The target is acylphosphatase.

Target sequence: MGRKSIKARIIGSVQGVGFRWHIYTKAKNLGLRGYVRNLKDGTVEAVFSGDDDKVEKMLEHCYKGPSYALVNRVDIENVDKVSEKGFEIRL

Starting nanobody (VHH) binder, numbered sequentially along the chain: EVKLVESGGGLVQPGGSLRLSCAASGSITVYVLMGWYRQTPGKQRDLVADIAYGGDTNYGDSVKGRFTISRDNTKNTVYLQMNSLKPEDTAVYYCYGMGRLDDVYWGQGTQVTVSS

The two are predicted to dock like this:
Amino acid sequence: MGRKSIKARIIGSVQGVGFRWHIYTKAKNLGLRGYVRNLKDGTVEAVFSGDDDKVEKMLEHCYKGPSYALVNRVDIENVDKVSEKGFEIRL
Amino acid sequence: EVKLVESGGGLVQPGGSLRLSCAASGSITVYVLMGWYRQTPGKQRDLVADIAYGGDTNYGDSVKGRFTISRDNTKNTVYLQMNSLKPEDTAVYYCYGMGRLDDVYWGQGTQVTVSS
């Protein structure tokens, strides 16, 4: 029953395809804290904090993406703290 | 063409209340998320509150407990009940709506001023 916090960078054809909403709904259902946002370089950045098994399930959702996304790669790094109390989309 | 139109802003004394409304019109029939950001001069827009089509809500820390967001999905209209207003709540309030493909639409903004 471990917990972890990660930052994911999702690379591909991933903006304008409903990816932020896809991540938001999955993260909420899994009880994860953090955020998701679009970056200017065309990637999607997300931070997830919660139980290890829930974070791993969330990563499965990131690799798959919504129907119209093409996910080429997901870069993952561990992070120390997540200040968010819930999960939010940052515009 | 999609239009979001805010109403209900104005001048109010500290401790007072206002109710903002935002009605969306145009080709979008379902907004997966609707909500409000606010902005003071020289600062970035901050999340005030948003509400998902299914009713899940999210609030900025500074407004939790004082503001209540709701929506009418049949009218594509989102509401913000603002109670116990403080001078720090003074800002331009922008309505937004997010469509199914992560497409985001903004209103023109409505001024809320809380002043003694």

All structures and binding effects described here are computed predictions, not measurements.

The first candidate, Asp102→Asn in the binder's CDR3, ranks worse than the starting design, which remains the incumbent. Asp102 lies against target Gly18 and Arg20, engaging the latter through a salt bridge and a hydrogen bond from its own backbone. Asn yields no reliable pose, suggesting that the negative charge helps anchor the loop.

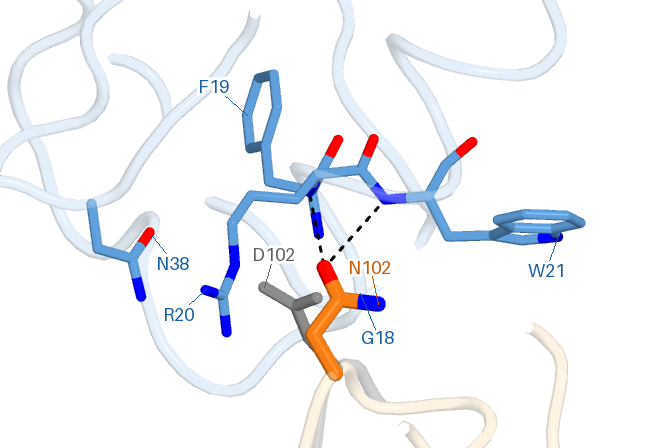
Asp102→Asn beside target Gly18, Arg20 and Trp21, with the old side chain gray, the new one orange and target residues blue. Each close-up shows one of several predicted models, with close polar atoms joined by dashes; only those that persist from model to model count as bonds in the text.

Val32→Ala/Tyr96→Glu/Asp102→Gly underperforms by a wide margin in silico. In the incumbent, CDR1 Val32 rests on target Trp21 and CDR3 Tyr96 on target Leu91. The candidate cannot be placed with confidence, plausibly because it trims one nonpolar contact, puts a charge at another and removes the salt bridge.

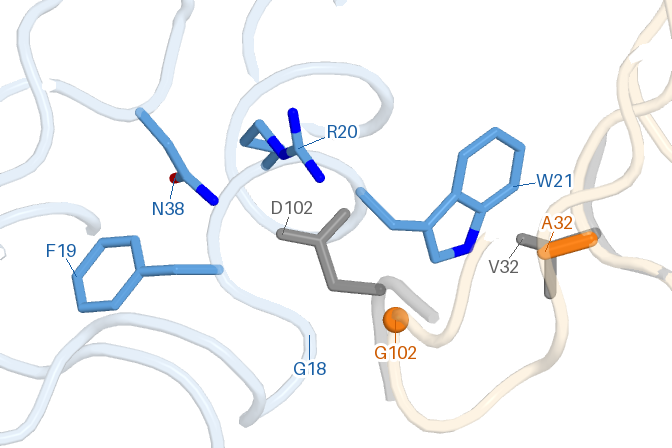
Asp102→Gly and Val32→Ala, overlaid on the incumbent's pose near target Arg20 and Trp21.

Ala52→Leu/Tyr96→Met/Leu101→Phe is computed to be unfavorable. CDR2 residue 52 moves from target Trp21 to Tyr24, Met96 still meets target Leu91, and CDR3 Phe101 keeps the main-chain hydrogen bond to target Gly18. Binder Asp56 gains a salt bridge with target Lys28, but Asp102 loses its backbone bond to Arg20. No single substitution can be blamed.

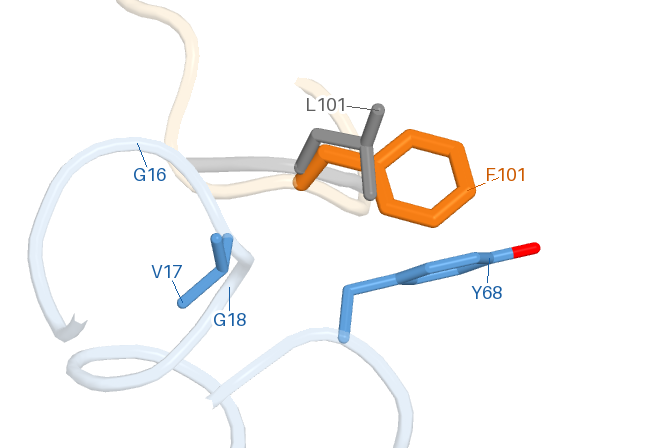
Leu101→Phe beside target Gly16, Val17, Gly18 and Tyr68.

Ala52→Arg alone is predicted to be strongly deleterious. Ala52 offers only a methyl group to target Trp21, and a long, charged replacement probably fits poorly against this helix face. No dependable pose emerges.

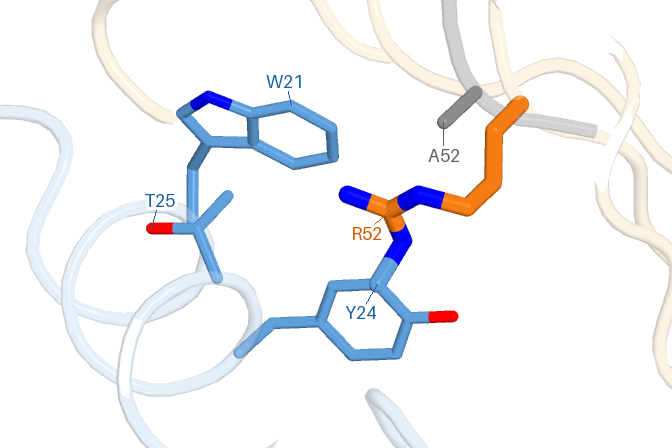
Ala52→Arg near target Trp21, Tyr24 and Thr25.

Tyr96→Phe/Leu101→Phe/Asp102→Asn ranks worse. Phe96 retains the contact with target Leu91, and Phe101 adds one with target Tyr68. Asn102 hydrogen-bonds to the backbone of target Phe19, Arg20 and Trp21 but cannot form the salt bridge. As with the lone Asn substitution, a neutral amide appears not to replace the charge.

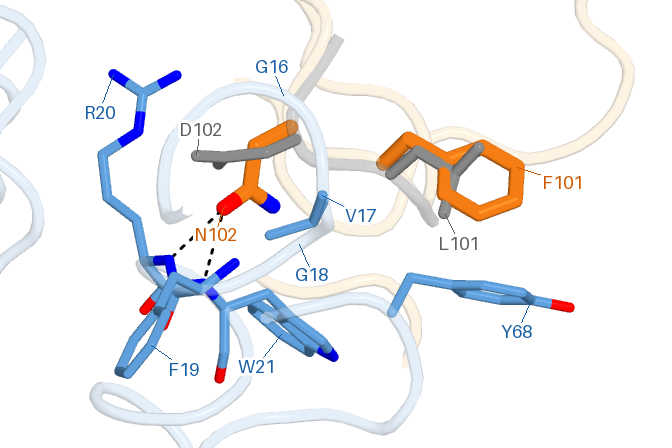
Asp102→Asn and Leu101→Phe with target Gly16 through Trp21 and Tyr68.

Leu33→Ile/Arg100→Tyr/Leu101→Ala is computed to be highly unfavorable. In the incumbent, CDR1 Leu33 contacts target Trp21, while CDR3 Arg100 only grazes target Gly18. Ala101 could in principle keep the main-chain bond to Gly18, but the pose is too uncertain to show what is lost.

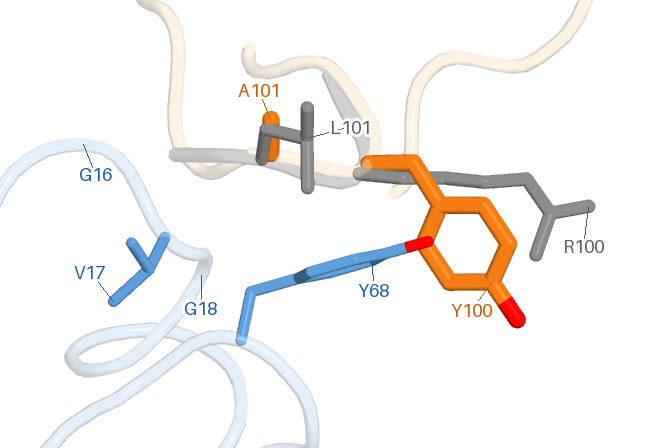
Leu101→Ala and Arg100→Tyr, overlaid on the incumbent's pose near target Gly18 and Tyr68.

Leu33→Trp/Tyr96→Arg/Leu101→Phe also ranks far worse, without a credible pose. Earlier candidates dock with Phe101, so the likelier causes are the added bulk against target Trp21 and the charge beside target Leu91.

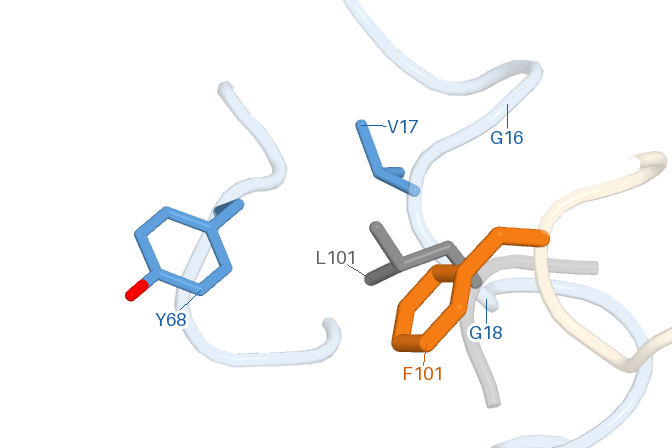
Leu101→Phe near target Val17, Gly18 and Tyr68.

Leu101→Met is predicted to be neutral, and the incumbent stands. Met gives up the main-chain bond to target Gly18 and instead lies against target Val17 and Tyr68. The new nonpolar contacts may roughly offset the lost bond.

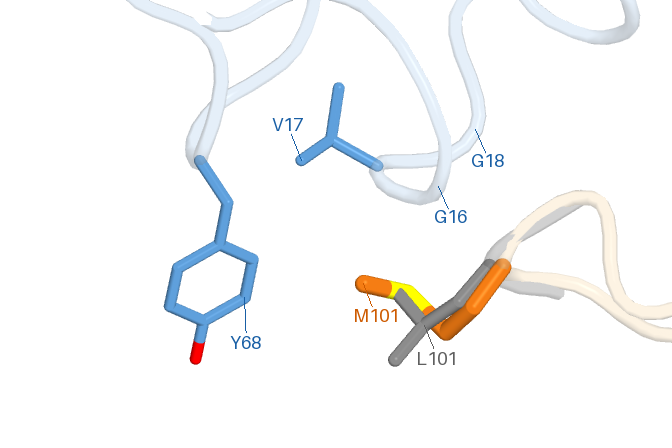
Leu101→Met beside target Val17, Gly18 and Tyr68.

Val32→Ala/Gly54→Asn/Leu101→Phe underperforms in silico. Ala32 still reaches target Trp21, and Phe101 trades the Gly18 bond for contact with target Tyr68. CDR2 residue 54 has no persistent partner as either Gly or Asn. Binder Ala52 and Met98 gain contacts with target Tyr24 and Trp21, respectively, so the contacts do not readily explain the decline.

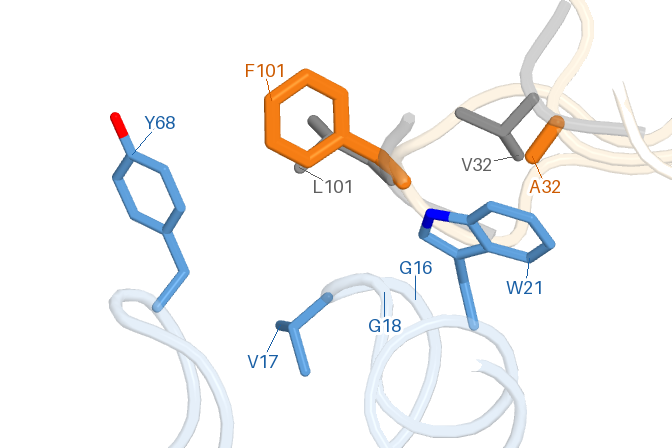
Leu101→Phe and Val32→Ala with target Gly18, Trp21 and Tyr68.

Val32→Asp is predicted to be deleterious. It replaces a nonpolar contact on target Trp21 with a carboxylate, which is probably costly to bury against an indole ring, and the pose becomes uncertain.

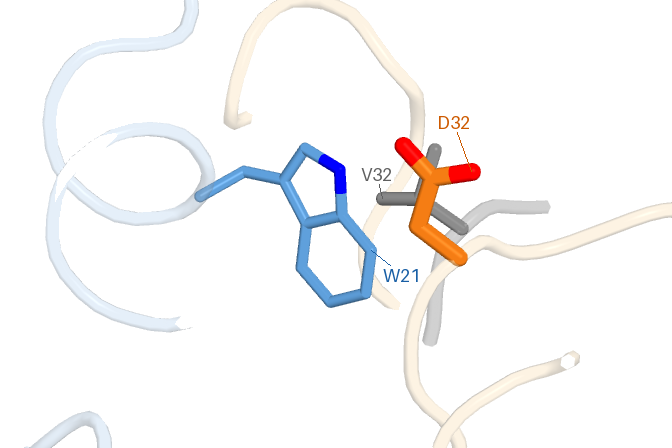
Val32→Asp beside target Trp21.

Val32→Ile/Arg100→Val/Asp102→Tyr ranks far worse and has no well-defined pose. It enlarges the side chain facing target Trp21, shortens the one near target Gly18 and removes the charged partner of target Arg20. These effects cannot be separated here.

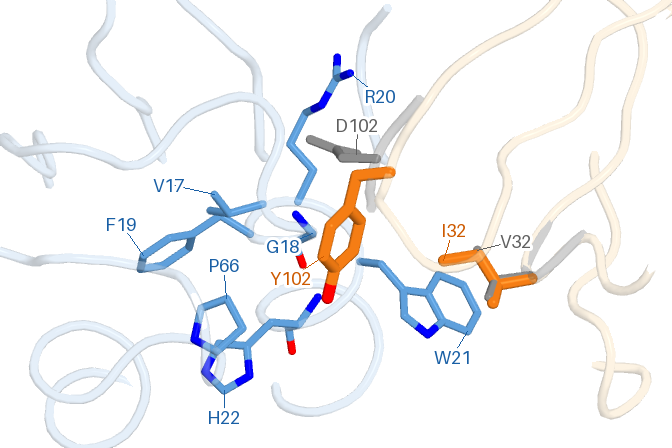
Asp102→Tyr and Val32→Ile, overlaid on the incumbent's pose near target Arg20 and Trp21.

Leu33→Phe/Ala52→Ser/Tyr96→Asp is computed to be strongly unfavorable, again with unresolved docking. Both Leu33 and Ala52 contact target Trp21 in the incumbent, and the candidate makes one bulkier and the other polar. Asp96 may also suit target Leu91 poorly, as Glu and Arg may have done.

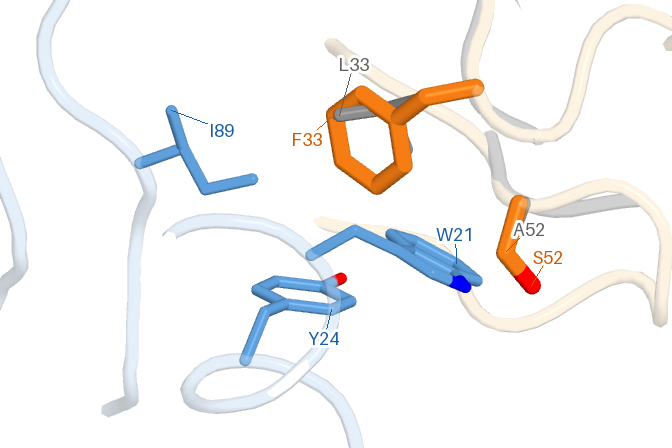
Leu33→Phe and Ala52→Ser, overlaid on the incumbent's pose near target Trp21, Tyr24 and Ile89.

Arg100→Met/Leu101→Gly/Val104→Ala underperforms severely in silico. Ala104 offers target Leu91 less surface than Val does, and Gly101 may loosen CDR3 where it bonds to target Gly18. Without a trustworthy pose, both explanations are tentative.

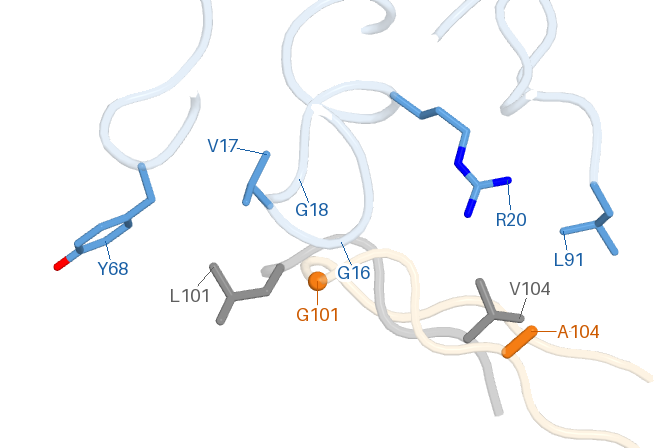
Leu101→Gly and Val104→Ala with target Gly18, Arg20, Tyr68 and Leu91.

Asp102→Tyr on its own ranks far worse and gives no reliable pose. Its penalty exceeds that of Asn, suggesting that a bulky ring near target Gly18 and Arg20 compounds the loss of charge.

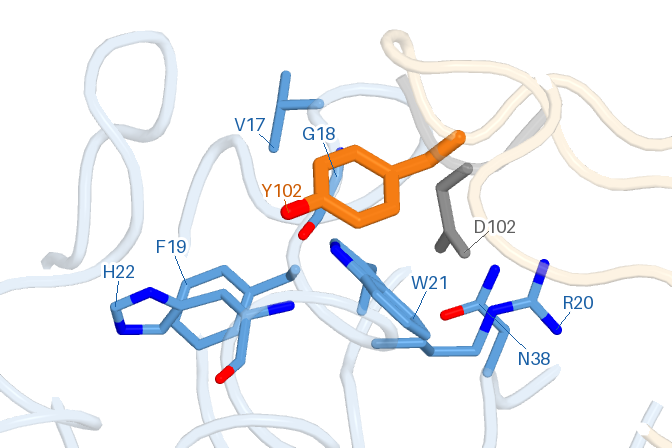
Asp102→Tyr, overlaid on the incumbent's pose near target Gly18, Arg20 and Trp21.

Val32→Ala/Tyr96→Leu/Leu101→Phe outperforms the incumbent by a wide margin in silico and replaces it, carrying all three substitutions forward. Ala32 stays on target Trp21 and Leu96 on target Leu91, while Phe101 gives up the Gly18 bond and only brushes target Gly16 to Gly18. The binder shifts: its Val30 and Tyr53 reach Trp21, and its Ala52 moves from Trp21 to Tyr24. Binder Met98 leaves target Ile89, and Asp102 no longer rests against Gly18.

Smaller side chains at 32 and 96 may permit this reseating. Ala32 and Phe101 ranked worse together when accompanied by Asn54 and Tyr96, which hints at a role for Leu96 but does not isolate it.

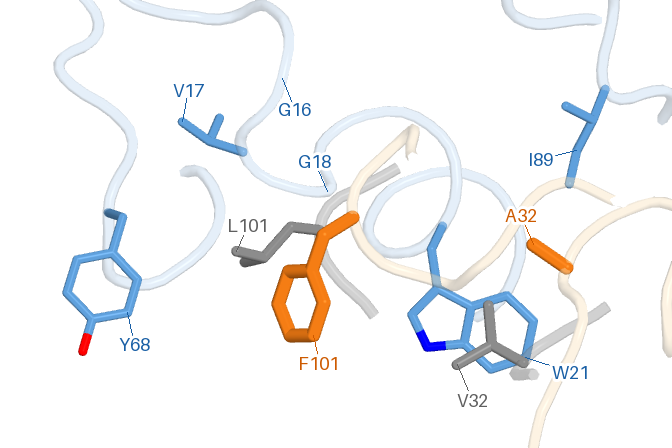
Leu101→Phe and Val32→Ala with target Gly16 to Gly18, Trp21, Tyr68 and Ile89.

Ala32→Tyr/Leu33→Ile/Asp50→Met is predicted to be strongly deleterious against the new incumbent. Tyr32 still contacts target Trp21, but residue 33 moves from target Ile89 and Leu91 to Trp21 and Ile89. CDR2 residue 50 remains marginal to Ile89. The pose shifts, restoring some starting contacts of binder Ala52 and Asp102 while pulling Val30 and Tyr53 off Trp21 and breaking the Gly54 backbone bond to target Tyr24. The larger residue at 32 may obstruct the incumbent's arrangement.

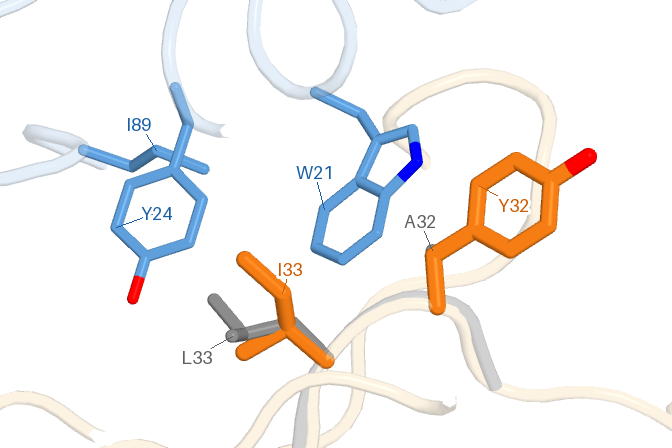
Leu33→Ile and Ala32→Tyr near target Trp21, Tyr24 and Ile89, with the incumbent overlaid on the candidate's pose.

Asp50→Glu is computed to be favorable and becomes the incumbent. Asp50 only skims target Ile89, whereas Glu hydrogen-bonds to the backbone of target Leu91, presumably because the extra methylene supplies the reach. Binder Ala52, Asp56 and Asn58 gain contacts with target Ile89, Glu88 and Arg90, respectively, although Asp56 loses its packing against Lys28. CDR2 thus engages more of the target's C-terminal strand.

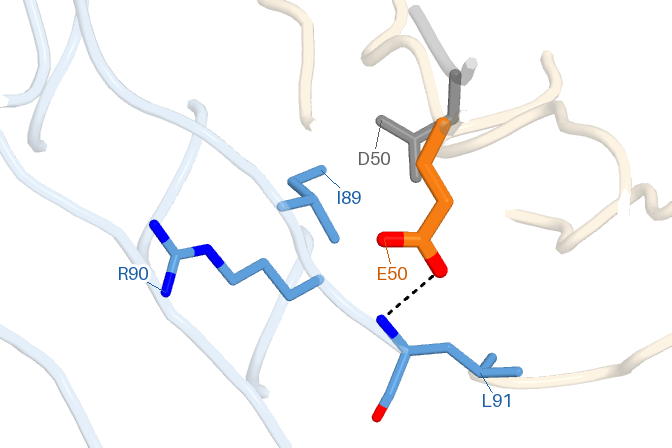
Asp50→Glu beside target Ile89, Arg90 and Leu91.

Leu33→Lys ranks far worse. Leu33 covers target Ile89 and Leu91; Lys keeps the Leu91 contact but exchanges packing on Ile89 for a hydrogen bond to its backbone. Binder Met98 and Phe101 gain contacts, yet Glu50 loses its bond to Leu91, framework Tyr37 leaves Leu91, and Ala52 leaves Ile89. A charge within this nonpolar patch apparently disrupts its neighbors.

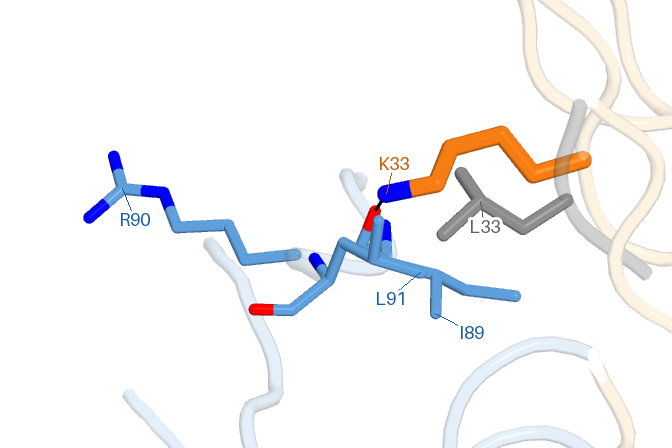
Leu33→Lys beside target Ile89, Arg90 and Leu91.

Ala32→Gly/Glu50→Asp/Leu96→Tyr underperforms markedly in silico, with no dependable pose. It removes the methyl group facing target Trp21, shortens the carboxylate side chain that reaches target Leu91 and restores the larger ring at 96. Only position 50 has separate evidence, which favors Glu.

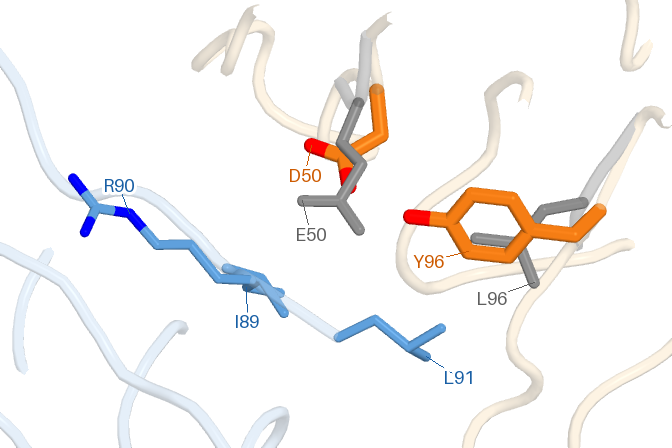
Glu50→Asp and Leu96→Tyr, overlaid on the incumbent's pose near target Ile89, Arg90 and Leu91.

The best design overall carries Val32→Ala/Asp50→Glu/Tyr96→Leu/Leu101→Phe. It ranks far better than the starting design in silico, and its interface is predicted with confidence.

Final sequence: EVKLVESGGGLVQPGGSLRLSCAASGSITVYALMGWYRQTPGKQRDLVAEIAYGGDTNYGDSVKGRFTISRDNTKNTVYLQMNSLKPEDTAVYYCLGMGRFDDVYWGQGTQVTVSS

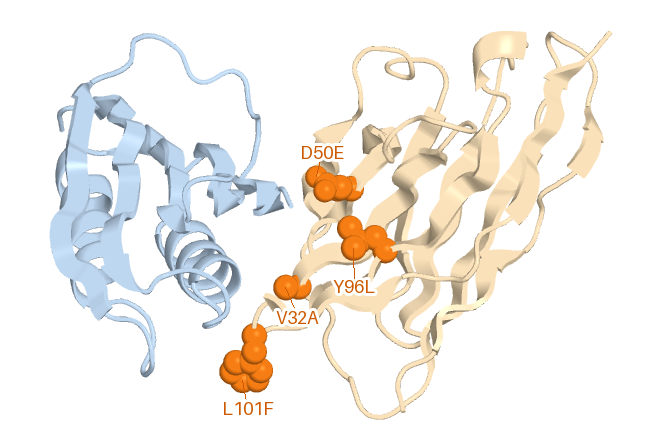
The final complex, with the target pale blue, the binder pale orange and side chains that differ from the start shown as orange spheres.

On this target, the predictions favor nonpolar coverage of two patches, flanked by acidic anchors. Target Trp21 is covered by binder Val30, Ala32, Tyr53 and Arg100, with Ala52 against neighboring Tyr24 and Ile89. Small side chains appear to suit 32 and 52, while Asp32 and Arg52 are each unfavorable. At the target's C-terminus, Ile89 and Leu91 meet binder Leu33, and Leu91 also meets Leu96 and framework Tyr37 and Trp106. Leucine is the best-supported choice at 33 and 96, although the evidence at 96 comes only from combined substitutions.

Among the anchors, binder Asp102 pairs with target Arg20 and hydrogen-bonds to the backbone of the Gly16 to Gly18 loop, and every candidate lacking it ranks worse. Position 50 favors Glu, which reaches the Leu91 backbone. Binder Asp56 pairs with target Lys28 and hydrogen-bonds to Tyr24 and the Phe87 backbone, and the Gly54 backbone also bonds to Tyr24, although neither role is tested alone. Position 101 appears more tolerant, accepting Leu, Met or Phe. The predictions argue against placing charge at 32, 33, 52 or 96, adding bulk at 32, 33 or 52, and giving up the carboxylate at 102.